Biochemist: The target is L-dopachrome isomerase from Euthyneura: MSTINIAGFVTTNVDSKSITDCFLSALSEMLAKMLHTEIEFVTLELQCNVVMMKAGSSFPMLNLRLFHNSNKVDIDTKHEYAKQIAEWLAKQIGIPENRVLVLFLDTRYCNAA

The starting nanobody, numbered sequentially along its chain, is: QVQLVESGGGLVQPGGSLRLSCAASGFTFSDYIMTWVRQAPGKGPEWIATINVDGKILYADSTKGRFTISRDNAKNTLYLQMTSLKPEDTALYYCARVDDKTDYNLDPKYRGPGTQVTVSS

Computed backbone of the complex, before any changes:
Amino acid sequence: MSTINIAGFVTTNVDSKSITDCFLSALSEMLAKMLHTEIEFVTLELQCNVVMMKAGSSFPMLNLRLFHNSNKVDIDTKHEYAKQIAEWLAKQIGIPENRVLVLFLDTRYCNAA
Amino acid sequence: QVQLVESGGGLVQPGGSLRLSCAASGFTFSDYIMTWVRQAPGKGPEWIATINVDGKILYADSTKGRFTISRDNAKNTLYLQMTSLKPEDTALYYCARVDDKTDYNLDPKYRGPGTQVTVSS
């Protein structure tokens, strides 16, 4: 595949009114630049007010599941990418960094079974 | 050593208002995320509101629109303005310092002893 496609699914227990109108467009731009693609190939979904818990606490948190076919994200690079995205998200939402979880799912290998 | 001391609680009628204060010392107040938490008798702690270093604010659904969190970094003080109070708002209210690198920490070393708010006719 020559075109890099990204599908990101954001879930949070934070209320939608606490998230800026430009959050998704800013996230699209950051992901497109980081993974060397164009905004038109980035699809994002945001679900707010989700019942969530981490470490026994329902304090504010956010998860991003990021489906991609990028050859730039692999076993050697994925943790640094995830860390950078988590730091960015934490700053955008205003929550501690370890309350943000970023997971990469490489779609190039998901059809094996 | 971290010290947080809440004040401003008391007895108030339904529909009334209170302003809680949290005086901070022993750390650089402006560098930390601050939060208000309440605990009613027989219940676990309930998060109320959080204010970030840059002033971004998050509110819990149960108190959204009625409570306003703010901070004054020059006075090392955190505030919670409460309006339209209901009997279900009766609880011990305390502030806590949040580490931006770790989870929310309710360790007594990083929170105050609390101030009682009682809403009753």

Structural biologist: The structures and binding effects, however plausible, are computed rather than measured.

Biochemist: What does the binder substitution I33L do?

Structural biologist: I33, in CDR1, has no consistent contact with the target. Leucine is predicted to improve binding, making this the current lead. It grazes target G94, and binder T102 gains a backbone hydrogen bond with target N98. Branching farther from the backbone may suit this spot.

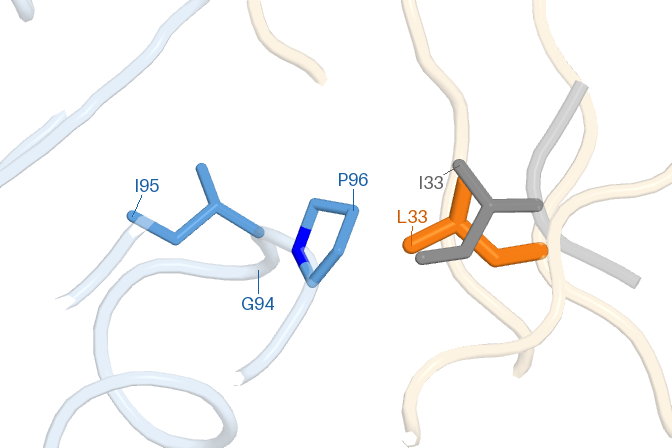
I33L is shown with the old side chain in gray, the new in orange, and target G94, I95 and P96 in blue. The close-ups each come from a single predicted structure, whose polar contacts are dashed; some don't hold up in repeat predictions, and the text doesn't count them.

Biochemist: What about D103E in CDR3?

Structural biologist: D103 forms salt bridges with target K54 and R99 and rests against the latter. Glutamate underperforms in silico, so aspartate stays. The bridges survive, but the packing moves to target N98, and binder T102 loses its backbone bond there. The extra methylene probably disturbs the loop's fit.

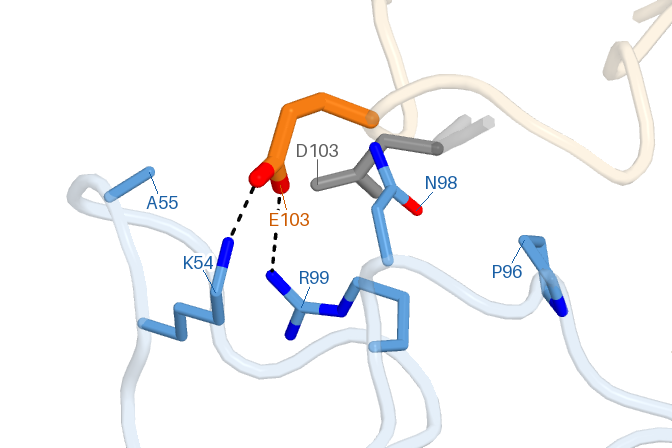
D103E is shown with target K54, N98 and R99.

Biochemist: How does L58D fare?

Structural biologist: L58, in CDR2, lies against target V14. The predicted effect is strongly negative, and leucine is retained. No reliable binding arrangement emerges, but placing a carboxylate against a hydrophobic side chain would likely cost both packing and hydration.

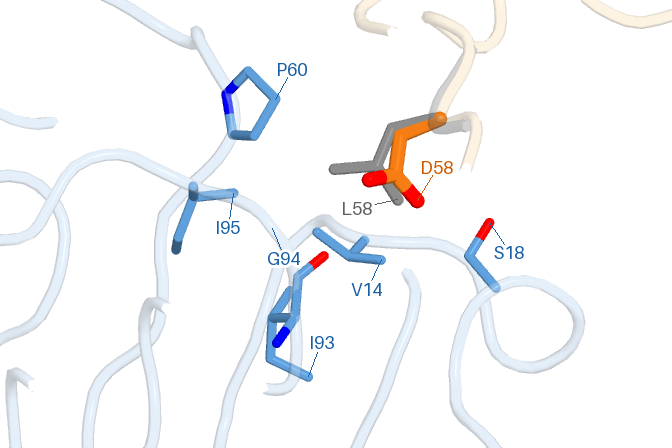
L58D is overlaid on the earlier pose beside target V14, P60 and I93.

Biochemist: And Y104T?

Structural biologist: Y104, in CDR3, nestles among target F59, P60, P96 and R99. Threonine is expected to reduce affinity sharply and is dropped. The variant cannot be placed with confidence. Presumably a short side chain cannot span the surface that the aromatic ring covers.

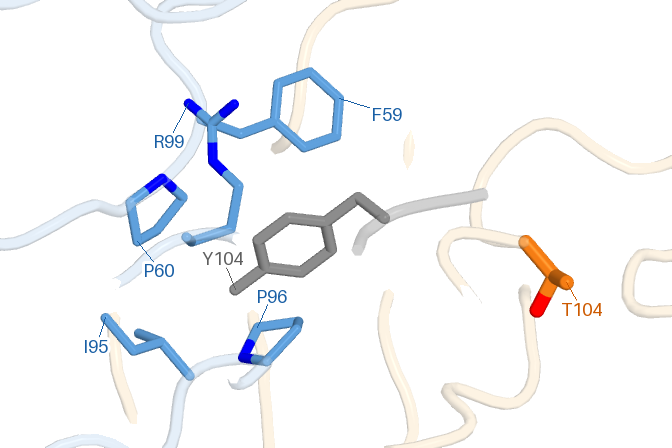
Y104T is overlaid on the earlier pose among target F59, P60, P96 and R99.

Biochemist: What happens with D100A?

Structural biologist: This CDR3 aspartate pairs its backbone with that of target E97. Alanine is expected to enhance affinity and joins I33L in the current lead. The hydrogen bond is unchanged, so the contacts don't explain the gain. Removing a negative charge near that glutamate may help.

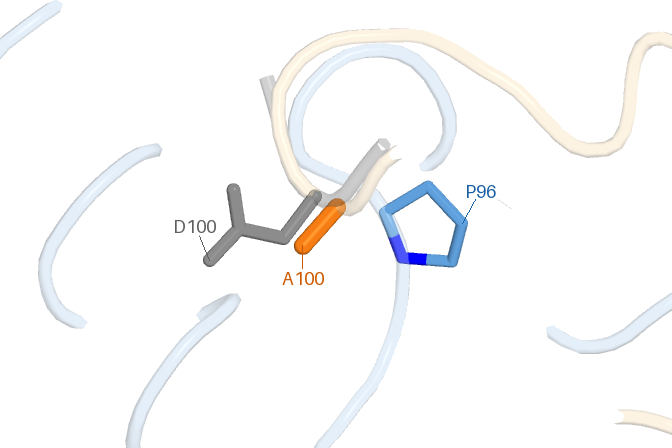
D100A is shown beside target P96.

Biochemist: Does T102S, in the same loop, matter?

Structural biologist: T102 makes backbone hydrogen bonds with target E97 and N98. The predicted effect is about neutral, so the current lead keeps threonine. Serine makes the same bonds, suggesting that the methyl group contributes little.

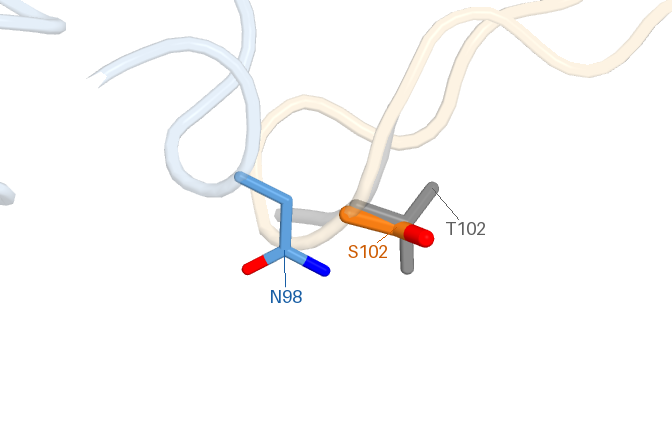
T102S is shown beside target N98.

Biochemist: What does K56W do in CDR2?

Structural biologist: K56 leans on target I93. Tryptophan is predicted to impair binding and is set aside. It only brushes target Q92, although binder framework residue P45 gains contact with target F59. A rigid ring may follow this surface less well than a flexible lysine.

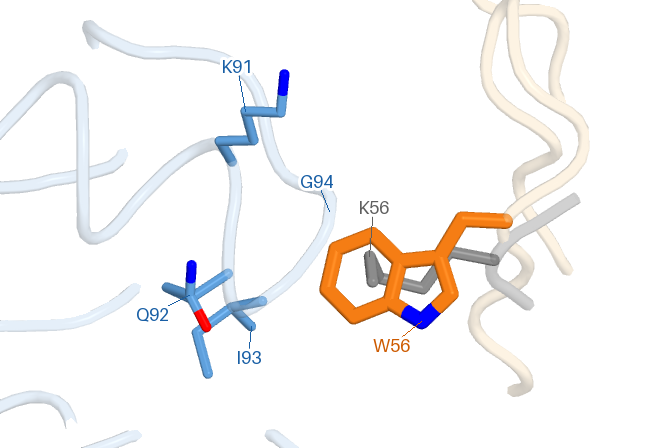
K56W is shown with target K91, Q92, I93 and G94.

Biochemist: This step combines L33I + V98I + A100D + T102D. What follows?

Structural biologist: Binder L33 and V98 lightly touch target G94 and P96, respectively, while A100 and T102 bond to the target backbone at E97 and N98. The combination underperforms badly in silico and is discarded.

None of the new residues holds a steady contact, and the binder shifts. Its CDR2 gains contacts along target Q92 to G94, but salt bridges to target D15, K54 and E97 disappear. Added acids near E97 may contribute, though no single substitution can be blamed.

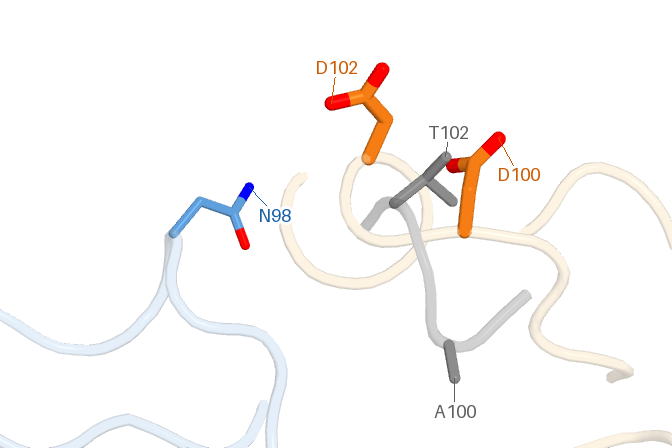
T102D and A100D are shown near target N98, with the old binder overlaid on the new pose.

Biochemist: And L33W + D54E + T102S + D107S?

Structural biologist: Binder L33 grazes target G94, and T102 has its backbone bonds. D54 in CDR2 and D107 in CDR3 lack stable contacts. This set outperforms the current lead in silico and is carried forward whole.

W33 covers target G94, I95 and P96, and E54 forms a salt bridge with target K91. Binder S102 preserves the backbone bonds, while S107 stays unengaged. The broad indole and the longer acid are both plausible contributors, but this step cannot separate them.

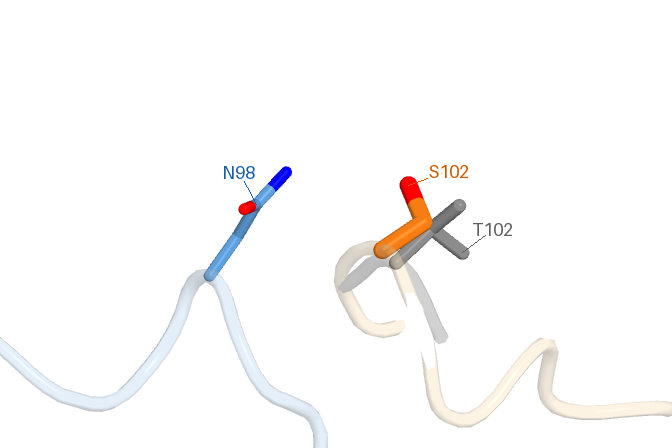
T102S, from this combination, is shown beside target N98.

Biochemist: What comes of W33H + A100M + Y104V + L106I?

Structural biologist: Binder W33 covers target G94 to P96, A100 bonds to target E97, Y104 sits among target F59, P60, P96 and R99, and L106 also meets that phenylalanine. The set is predicted to impair binding severely and is not kept. It yields no dependable complex. Shrinking the large aromatics probably removes packing, though individual effects are unresolved.

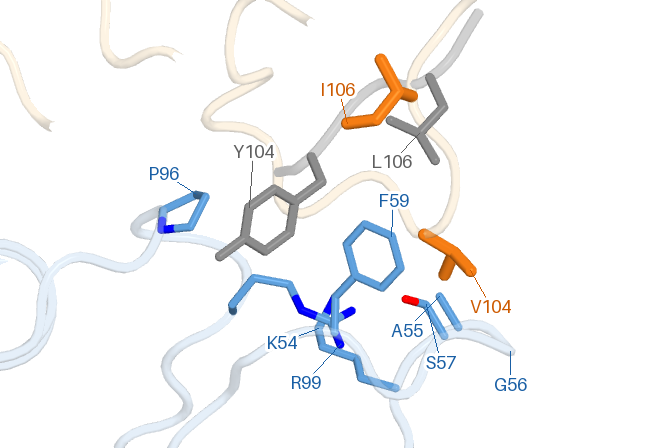
Y104V and L106I are overlaid on the earlier pose near target K54, F59, P96 and R99.

Biochemist: How about A100W alone?

Structural biologist: A100 meets target E97 through its backbone. Tryptophan is expected to reduce affinity greatly, so alanine remains. The new contacts are uncertain, but there may be too little room for an indole where the backbones pair.

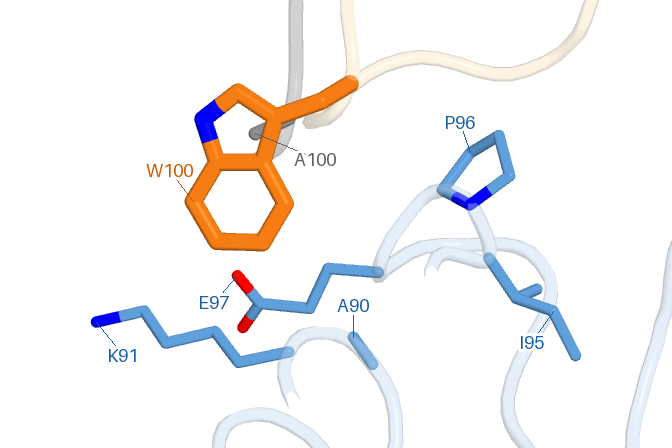
A100W is shown with target A90, K91, I95, P96 and E97.

Biochemist: What does binder Y59S do?

Structural biologist: This CDR2 tyrosine just skims target S18. The predicted effect is positive, and serine enters the current lead. It skims the same residue, while binder D61 gains packing against target D15 and binder K56 loses its packing against target I93. Those changes offer no clear explanation.

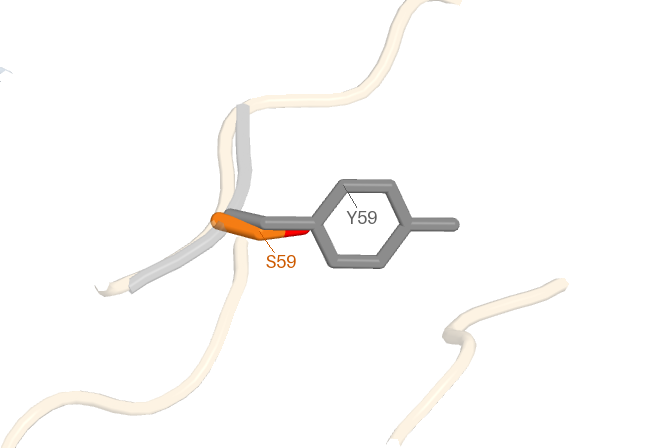
Y59S is shown with no target residue close enough to draw.

Biochemist: And W33V?

Structural biologist: W33 lies across target G94, I95 and P96. Valine underperforms by a wide margin in silico, so tryptophan stays. No trustworthy placement results. A small branched side chain likely cannot reach across that stretch of loop.

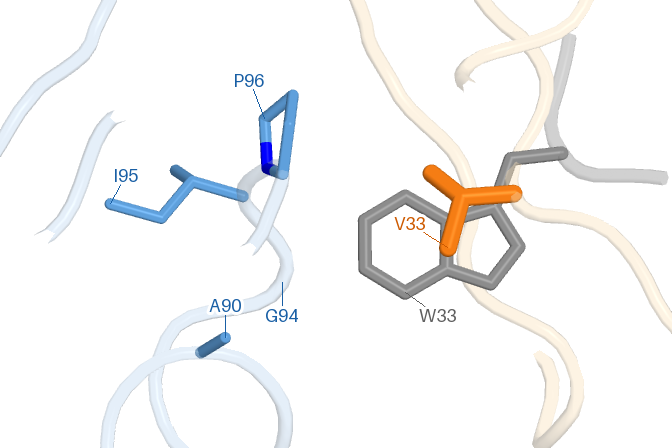
W33V is shown with target A90, G94, I95 and P96.

Biochemist: How does S102D compare?

Structural biologist: S102 pairs with the backbone of target E97 and N98. Aspartate is expected to leave affinity about the same, and serine is retained. The backbone bonds persist, and an added hydrogen bond to target N98 brings no evident benefit. This position seems to work mainly through its backbone.

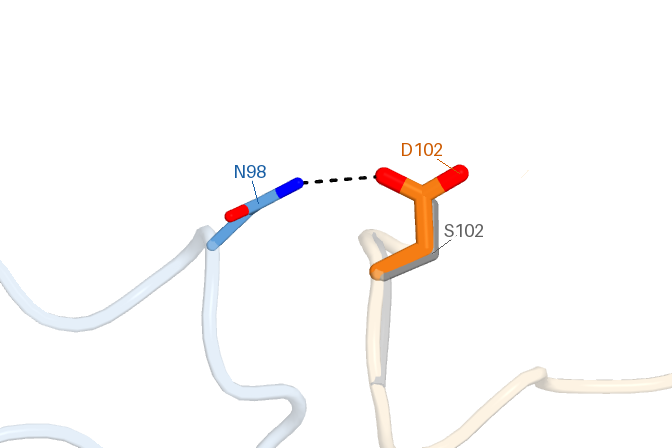
S102D is shown beside target N98.

Biochemist: What about W33I + A100D + S102D + N105E?

Structural biologist: Binder W33 rests on target G94 to P96, A100 and S102 provide the backbone pairing, and N105 in CDR3 has no regular partner. The predicted effect is strongly negative, leaving the current lead unchanged. The variant has no convincing pose. Lost indole packing and extra negative charge near target E97 could both contribute.

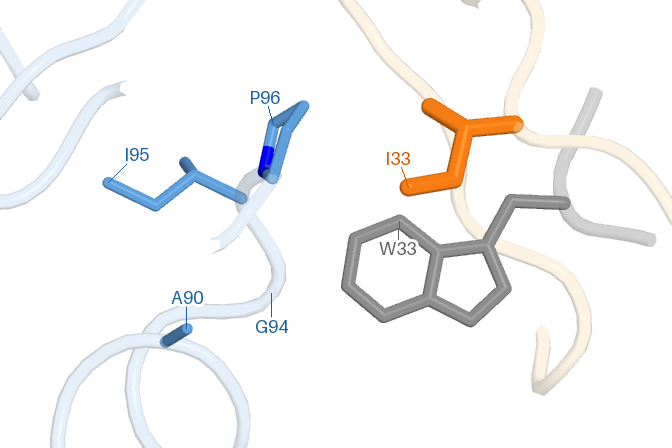
W33I, from this combination, is shown with target A90, G94, I95 and P96.

Biochemist: What is the outcome for A100S?

Structural biologist: A100 has its backbone hydrogen bond to target E97. Serine performs about equally in silico, so alanine stays. The bond remains, and the position appears to favor a small, uncharged side chain, with or without a hydroxyl.

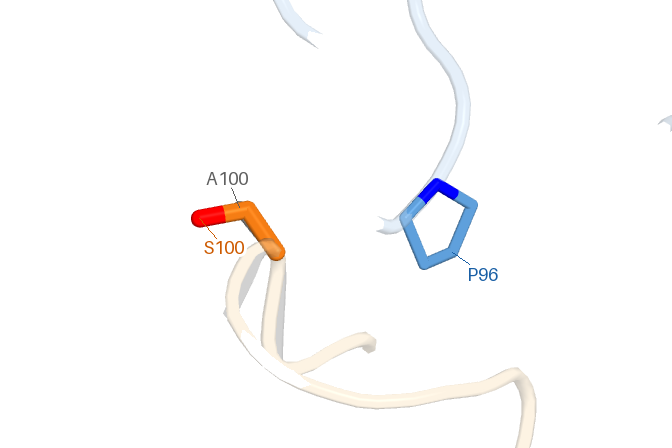
A100S is shown beside target P96.

Biochemist: And A100Y + D103W + Y104V + L106F, all in CDR3?

Structural biologist: A100 bonds to target E97, D103 bridges to target K54 and R99, and Y104 and L106 cover the patch around target F59. Together the substitutions are expected to reduce affinity drastically, and none is adopted. New contacts cannot be assigned reliably. Lost salt bridges, lost tyrosine packing and crowding are all possible causes.

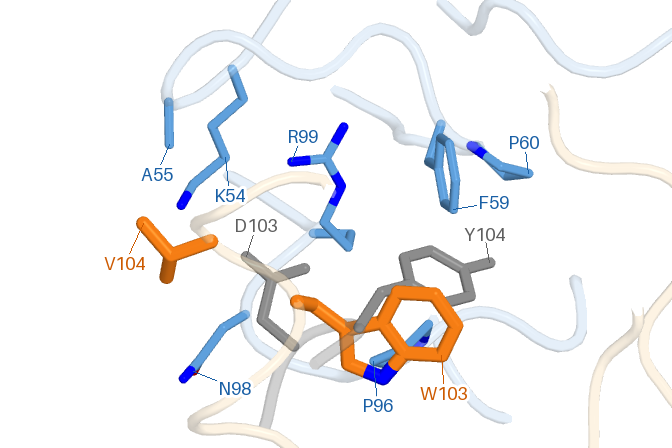
D103W and Y104V are overlaid on the earlier pose near target K54, F59, P60, P96 and R99.

Biochemist: What does W33I do by itself?

Structural biologist: W33 spans target G94, I95 and P96. Isoleucine is predicted to impair binding greatly, so tryptophan is kept. I33 only grazes target I95. Binder P45 loses contact with target F59, and binder K56 and S102 lose hydrogen bonds to target Q92 and E97, respectively.

Binder K56 and V98 gain packing on target I93 and P96, and binder K101 gains a salt bridge to target E87, evidently without compensating. This isolated change suggests that the indole helps seat the surrounding interface.

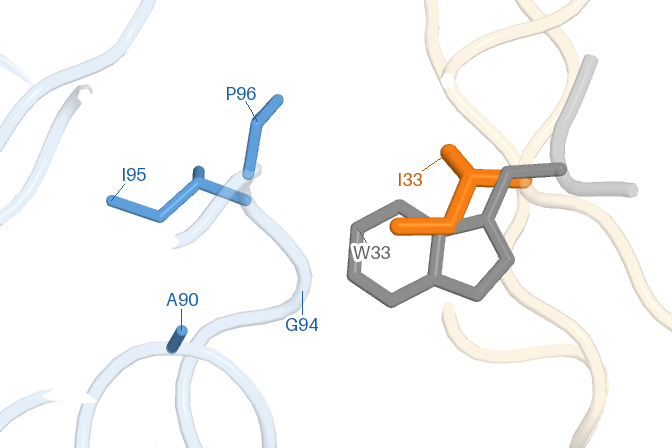
W33I is shown with target A90, G94, I95 and P96.

Biochemist: Which design comes out best overall?

Structural biologist: The one carrying I33W + D54E + Y59S + D100A + T102S + D107S. It far outperforms the start in silico, and its interface is modelled with confidence. Its sequence is: QVQLVESGGGLVQPGGSLRLSCAASGFTFSDYWMTWVRQAPGKGPEWIATINVEGKILSADSTKGRFTISRDNAKNTLYLQMTSLKPEDTALYYCARVDAKSDYNLSPKYRGPGTQVTVSS

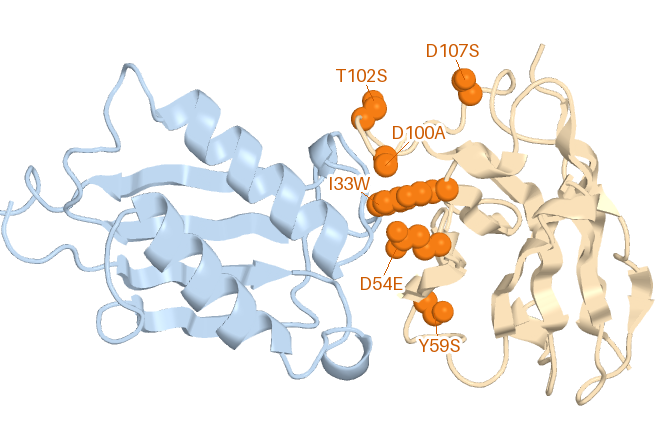
The whole final complex shows the target in pale blue and the binder in pale orange, with side chains that differ from the start as orange spheres.

Biochemist: What does this target want from a binder?

Structural biologist: The predictions favor large aromatics at binder positions 33 and 104: tryptophan over target G94 to P96, and tyrosine among target F59, P60, P96 and R99. Binder V37, P45, W47 and L106 add nonpolar packing around target F59, and binder L58 covers target V14 and P60.

They also favor aspartate over glutamate at binder 103, facing target K54 and R99, and lysine over tryptophan at binder 56. Binder E54, K64 and K101 pair with target K91, D15 and E97, respectively, though their separate contributions are untested. Serine is preferred to tyrosine at binder 59, for unclear reasons.

Where CDR3 pairs with the target backbone at E97 and N98, binder 100 does best with alanine or serine, while 102 tolerates threonine, serine or aspartate. The predictions argue against bulk or an acid at 100, an acid at 58, and trading either large aromatic for a small branched side chain.